The starting design is a nanobody set against a LysR-type helix-turn-helix domain protein from an unclassified Acinetobacter. Every structure and outcome here is a computational prediction, and none comes from an assay.

Target sequence: MDRNLQFLAPLNGINEKRLRYFYTVMMFGSMRKAADILNIEQSAMSRQIQLFESELKINLFKRKGRHIIPTEAAYLVLEYFKENKNRENELFDSLT

Starting design: EVQLVESGGGLVQAGGSLRLSCVASGITLKNDALAWYRQPPGNERDWVATILNSIIGYADSVKGRFTVSRDNAKNTLYLQMNSLEPEDTATYYCWDVDNTIWGQGTLVTVSS

The two are predicted to dock like this:
């Protein structure tokens, strides 16, 4: 995370960089494809997902060889993200 | 009510082609991240392809053979499957990632 952005992080505490990485893995079903999309190394992507899992104290993915399989918790996190994005959109629509 | 409905599956010989459709109602697919997954018999769902605006990704096993696209006017996601192999036999699901909604699935069987 950019050092200057840490002071702007939401006080309610989900790490937005890691959430974006998680979301990209959910979108593309693959650590490798998500890393390619975000132009980072696959090992960096995997590490960021592991850190996100540790931060939340849950498993987001199961791994079988090259396959990743989202857990029930992964879908709950994704729904939380969708609801927050919708609330942001509603706010900005009201301001315009 | 929000629904995704897949169609276009069936029995096809190896080397053949199928085009799957996924029609949305109750939501608009435009600008959503949309994916195809497949579940081979007795196995977990595997990612096949994703489309988000101009960004498209494919699983290695289908790259060069499958093409994902969408028609926003018809609110429909497509999967064109060419050069089908018996290993492509699966139930194919469409998924709207942003709305966390799955379709019911359409069965594709590829015979040798």
């Amino acid at each position: 995370m950019d050092r200057n952005l840490q002071f702007l992080a939401p006080l309610n505490g989900i790490n937005e960089k890691r959430l974006r990485y998680f979301y990209t893995v959910m979108m593309f079903g693959s650590m490798r494809k998500a890393a390619d999309i975000l132009n980072i190394e696959q090992s960096a992507m995997s590490r960021q997902i592991q850190l996100f899992e540790s931060e939340l104290k849950i498993n987001l993915f199961k791994r079988k060889g090259r396959h990743i399989i989202p857990t029930e918790a992964a879908y709950l996190v994704l729904e939380y993200f969708k609801e927050n994005k919708n609330r942001e959109n509603e706010l900005f629509d009201s301001l315009t | 009510e929000v629904q995704l409905v897949e169609s276009g599956g069936g029995l096809v010989q190896a080397g053949g082609s199928l085009r799957l459709s996924c029609v949305a109602s109750g939501i608009t697919l435009k600008n959503d991240a949309l994916a195809w997954y497949r579940q081979p018999p007795g196995n977990e769902r595997d990612w096949v392809a994703t489309i988000l605006n101009s960004i498209i990704g494919y699983a290695d096993s289908v790259k060069g053979r499958f093409t994902v696209s969408r028609d926003n006017a018809k609110n429909t996601l497509y999967l064109q499957m060419n050069s089908l192999e018996p290993e492509d036999t699966a139930t194919y699901y469409c998924w709207d990632v942003d709305n966390t909604i799955w379709g019911q699935g359409t069965l594709v069987t590829v015979s040798s």

Residues are numbered sequentially along each chain, not by an antibody scheme. The binder's A33 in CDR1, T50 and L52 in CDR2, and V97 in CDR3 gather around target M27, while T50 and I55 rest against target F28. Binder W95 lies on target M26, Y75 and L78, and the next stretch of CDR3 hydrogen-bonds to target Y23, E79 and K82. The framework joins in, with W47 across target F28 to K33, W102 on target Y75, and E44 in a salt bridge with target K64. This design is the current lead until a step improves on it.

What happens with A to V at position 35 and T to S at position 50?

Result: A predicted loss, with no reliable placement of the binder. In the lead, A35 only grazes target M27, while T50 hydrogen-bonds to that residue's backbone and packs against target M27 and F28. Serine keeps the hydroxyl but lacks the methyl, so packing may suffer, though valine could also be responsible.

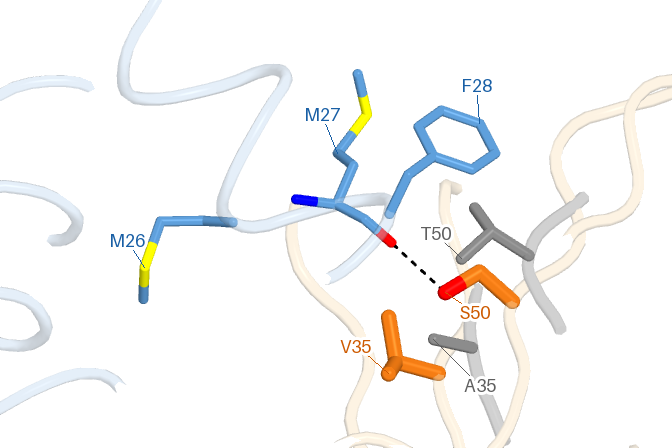
A to V at 35 and T to S at 50 near target M26, M27 and F28, with old side chains gray, new ones orange and target residues blue. The close-ups each come from a single predicted structure, whose polar contacts are dashed; a bond that most other predictions lack is treated as absent in the text.

How about Y to P at position 58 with V to L at position 97?

Result: The calculation strongly disfavors the pair, and the pose becomes uncertain. Binder Y58 makes a backbone hydrogen bond to target K33, and V97 sits on target M27. Proline restricts the backbone and leucine reshapes the packing, so either could be at fault.

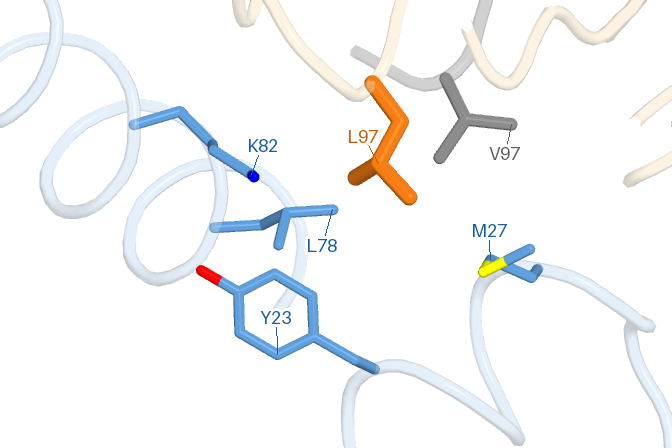
V to L at 97 near target Y23 and M27.

What follows from D to T at position 98 and T to N at position 100?

Result: A large predicted loss, leaving no dependable pose. Binder D98 hydrogen-bonds to target Y23, and T100 both bonds to target E79 and touches target L78. Asparagine may be a poorer neighbor for that leucine, but the two effects cannot be separated.

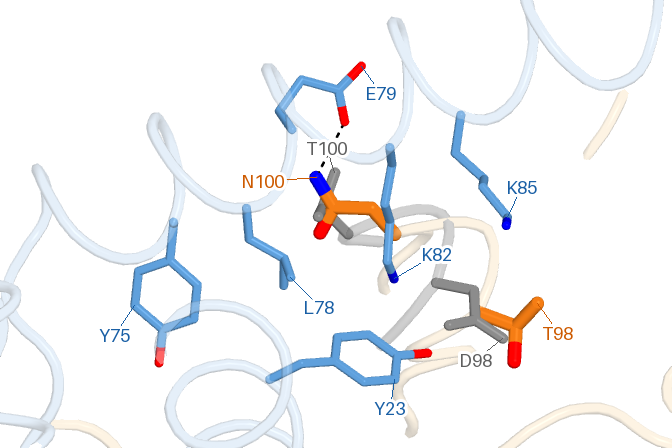
D to T at 98 and T to N at 100 near target Y23, L78 and E79.

And W to V at position 95 with D to Y at position 98?

Result: This step is predicted to diminish binding sharply, and no clear complex emerges. Binder W95 spans target M26, Y75 and L78, a greasy surface that valine is probably too small to cover. Tyrosine also replaces the aspartate that bonds to target Y23.

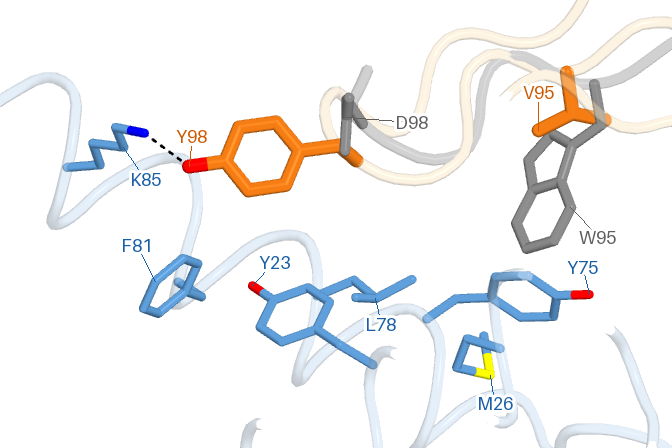
W to V at 95 and D to Y at 98 near target Y23, M26, Y75 and L78.

What of G to I at position 57 and D to L at position 98?

Result: Both together are heavily disfavored by the calculation. Binder G57 hardly reaches target F28, and leucine cannot reproduce D98's side-chain hydrogen bond to target Y23. Without a trustworthy pose, the cause stays open.

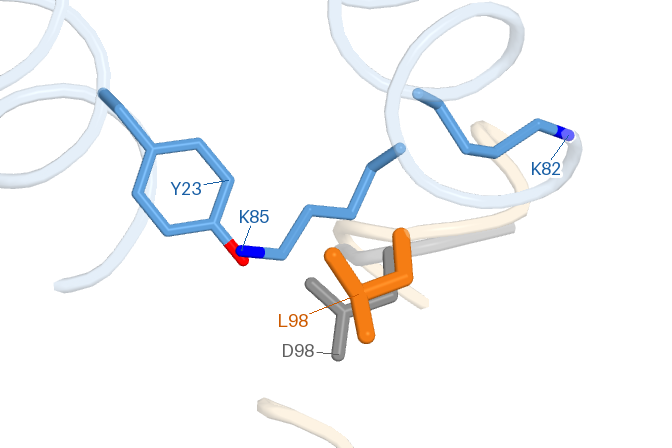
D to L at 98 near target Y23, K82 and K85.

How does the lead take A to P at position 33 and T to F at position 50?

Result: The predicted loss is large, and the placement unsure. Both original residues lie on target M27. Phenylalanine removes the hydroxyl available to that residue's backbone and may crowd target F28, while proline could distort CDR1.

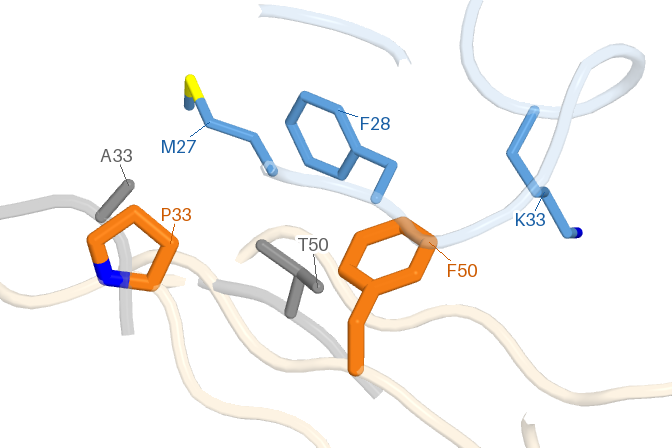
A to P at 33 and T to F at 50 near target M27 and F28.

Suppose we make A to Y at position 33 and A to E at position 35?

Result: These substitutions are predicted to diminish binding greatly, with no settled pose. Binder A33 packs against target M27 and A35 skims it. A bulky ring and a charge may be hard to fit beside a hydrophobic methionine.

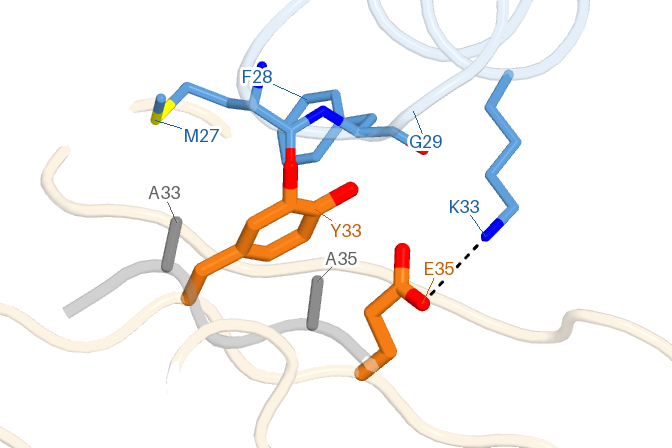
A to Y at 33 and A to E at 35 near target M27 and F28.

What comes of Y to F at position 58 and T to K at position 100?

Result: A steep predicted loss, again without a credible pose. Binder Y58 bonds to target K33 through its backbone, which phenylalanine retains. Suspicion therefore leans toward the lysine, which puts a charge where T100 meets target L78, close to the positive target K82.

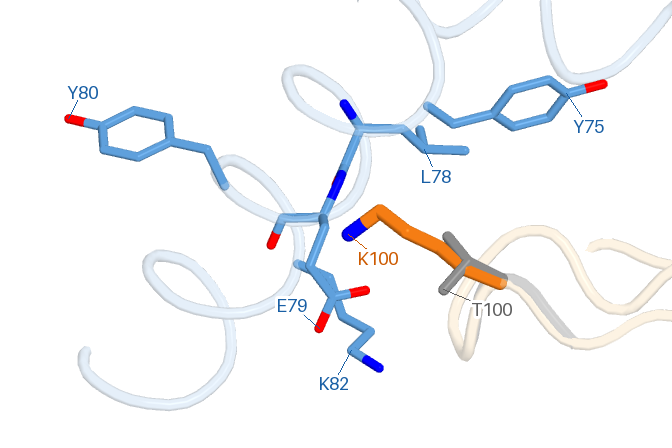
T to K at 100, overlaid on the lead's pose, near target L78, E79 and K82.

What about D to Q at position 98 and T to L at position 100?

Result: A predicted gain, and this becomes the current lead. Binder Q98 gives up the hydrogen bond to target Y23 and finds no lasting partner. L100 drops the bond to target E79 but packs against target Y23, L78 and K82, and binder I55 picks up target I37.

Leucine plausibly suits the aromatic ring and the aliphatic stem of the lysine, although the substitutions share the credit. Losing D98's hydrogen bond is evidently tolerable here, so that alone may not explain the earlier losses.

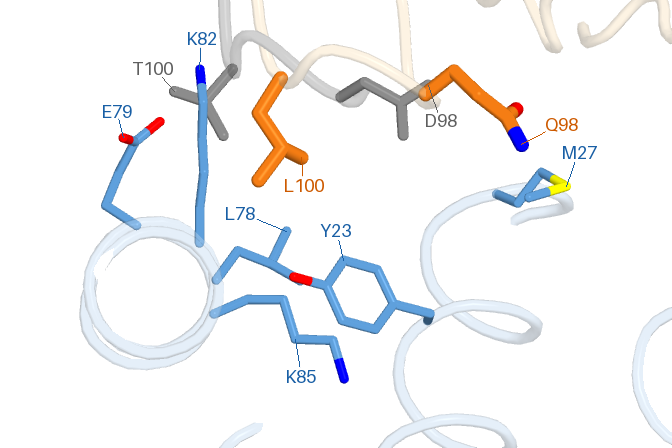
D to Q at 98 and T to L at 100 near target Y23, L78 and K82.

Where do A to P at position 33 and L to S at position 100 take us?

Result: To a large predicted loss and an unresolved pose. Serine is too small and polar to match L100's packing on target Y23, L78 and K82. Proline, replacing the alanine on target M27, has appeared in a loss before and is also suspect.

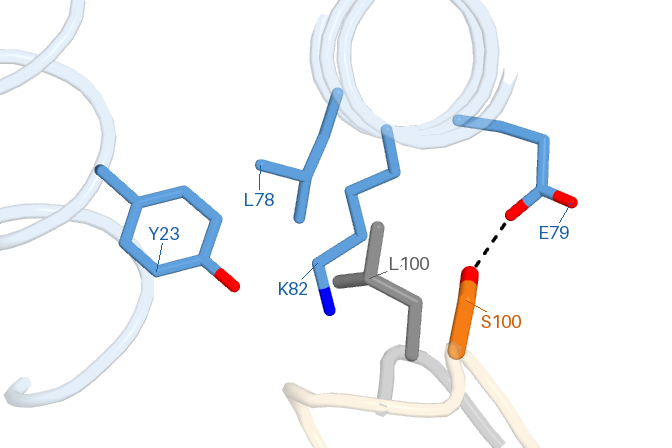
L to S at 100 near target Y23, L78 and K82.

What happens with G to W at position 57 and N to D at position 99?

Result: The pair is predicted to boost binding and is carried forward as the current lead. Where binder G57 just brushed target K33, W57 packs against target F28, K33 and I37. D99 loses the backbone hydrogen bond to target K82 and holds no steady contact.

Elsewhere, binder Q98 gains a backbone hydrogen bond to target K85 and L100 reaches target F81, while A33 leaves target M27 and I55 leaves target F28 and I37. The broad indole seems to take over I55's role, perhaps covering the patch as isoleucine at 57 could not, but its effect is not isolated.

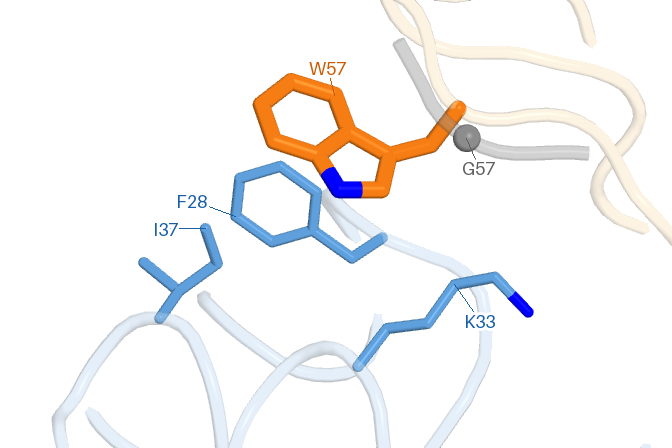
G to W at 57 near target F28, K33 and I37.

How do A to T at position 33 and L to I at position 100 compare?

Result: Predicted binding is essentially unchanged, so the lead stays. Binder T33 packs on target M27, which alanine only grazes, and W95 also reaches it. I100 keeps leucine's contacts with target Y23, F81 and K82, including a backbone hydrogen bond to K82, suggesting that either branched hydrophobe fits.

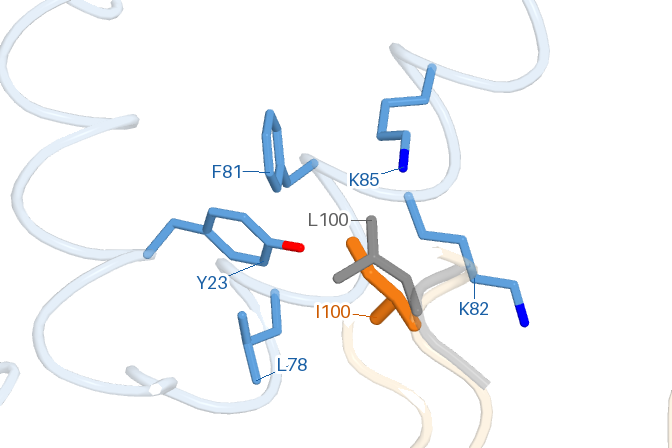
L to I at 100 near target Y23, F81 and K82.

And L to A at position 52 with V to A at position 97?

Result: The calculation disfavors this step. Position 52 loses its faint touch on target F28. Binder A97 retains valine's backbone hydrogen bond to target Y23 and its packing on target Y23 and M27. Binder W95 gains target M27, but L100 loses its bond to target K82. The smaller side chains may fill the interface less snugly.

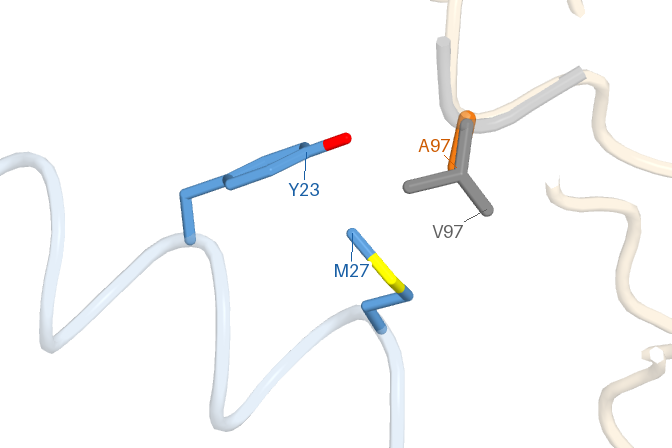
V to A at 97 near target Y23 and M27.

What follows from Y to W at position 58 and L to R at position 100?

Result: A severe predicted loss, with no firm placement. Binder Y58 now scarcely meets target K33, whereas L100 is well seated on target Y23, F81 and K82. Arginine may be unwelcome near target K82 and K85, though tryptophan could contribute.

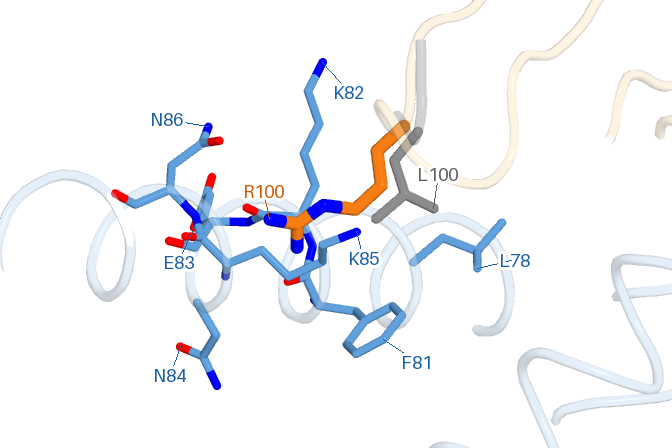
L to R at 100, overlaid on the lead's pose, near target F81, K82 and K85.

What of V to T at position 97 and L to Q at position 100?

Result: Strongly disfavored by the calculation, which finds no convincing pose. Binder V97 and L100 both pack on target Y23. The replacements are similar in size but polar, hinting that this surface prefers hydrocarbon.

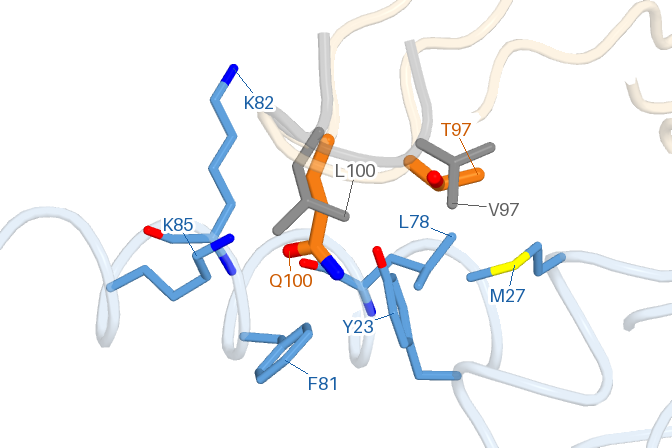
V to T at 97 and L to Q at 100, overlaid on the lead's pose, near target Y23, M27 and F81.

Suppose we try T to G at position 50 and V to Y at position 97?

Result: This is predicted to diminish binding. Binder G50 loses the hydrogen bond to target M27's backbone and the packing on target F28. Y97 still lies on target Y23 and M27 but loses its backbone bond to Y23.

Binder A33, A35 and W47 close in on target M27, while W47 leaves target K33 and L100 loses its bond to target K82. The added packing apparently does not repay those losses.

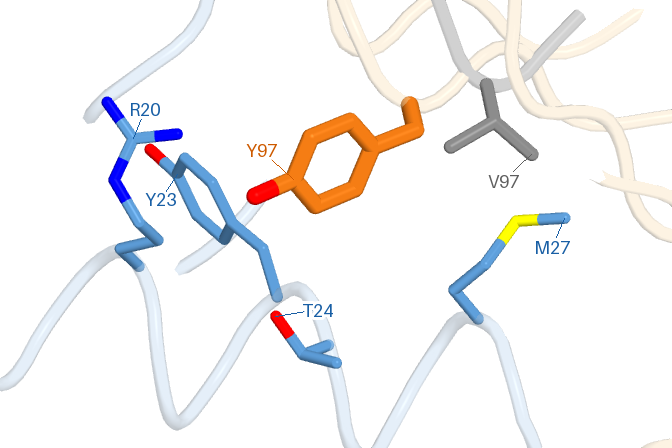
V to Y at 97 near target Y23 and M27.

How about T to Y at position 50 and I to T at position 101?

Result: The predicted loss is large, and the pose doubtful. Binder I101 has only a glancing contact with target K82, so tyrosine is the likelier cause. Its ring may not fit where T50 tucks against target M27 and F28.

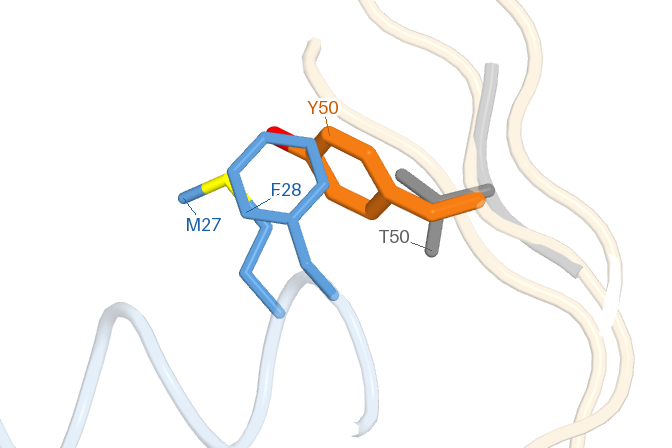
T to Y at 50, overlaid on the lead's pose, near target M27 and F28.

What comes of L to E at position 52 and L to I at position 100?

Result: The step is predicted to diminish binding markedly and yields no reliable complex. Isoleucine at 100 previously preserved the contacts with target Y23, F81 and K82, which points toward the glutamate. A charge near target F28 may be costly, though L52's slight contact there explains little by itself.

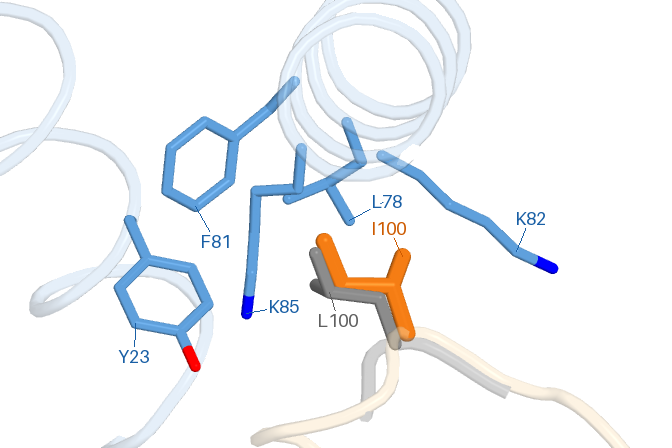
L to I at 100, overlaid on the lead's pose, near target Y23, F81 and K82.

The best design overall carries G to W at position 57, D to Q at position 98, N to D at position 99 and T to L at position 100. It shows a large predicted gain over the start, with an interface modelled at moderate confidence.

Final design: EVQLVESGGGLVQAGGSLRLSCVASGITLKNDALAWYRQPPGNERDWVATILNSIIWYADSVKGRFTVSRDNAKNTLYLQMNSLEPEDTATYYCWDVQDLIWGQGTLVTVSS

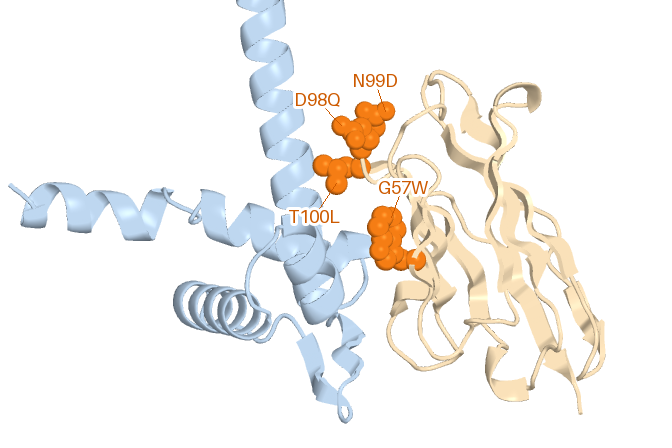
The final complex, with the target pale blue, the binder pale orange and side chains that differ from the start as orange spheres.

So what does this target want? The predictions favor hydrophobic cover on two patches: a broad aromatic at binder position 57 over target F28, K33 and I37, and leucine or isoleucine at 100 against target Y23, F81 and K82. Between them, they favor keeping W95 on target M26 and L78, V97 on target Y23 and M27, and T50, whose small side chain offers both packing and a hydroxyl. Binder Q98 contributes through its backbone, to target K85.

The framework supports these contacts, with W47 on target F28, G29 and K33, and Y37, R45 and W102 on target Y75. Binder D46 hydrogen-bonds to target H67, and E44 pairs with target K62.

Because substitutions come in pairs, the cautions are inferences. The predictions argue against serine, asparagine, glutamine or a positive charge at 100, shrinking or enlarging 50, trimming 95, proline at 33, and bringing charge toward target M27 and F28 from positions 35 or 52.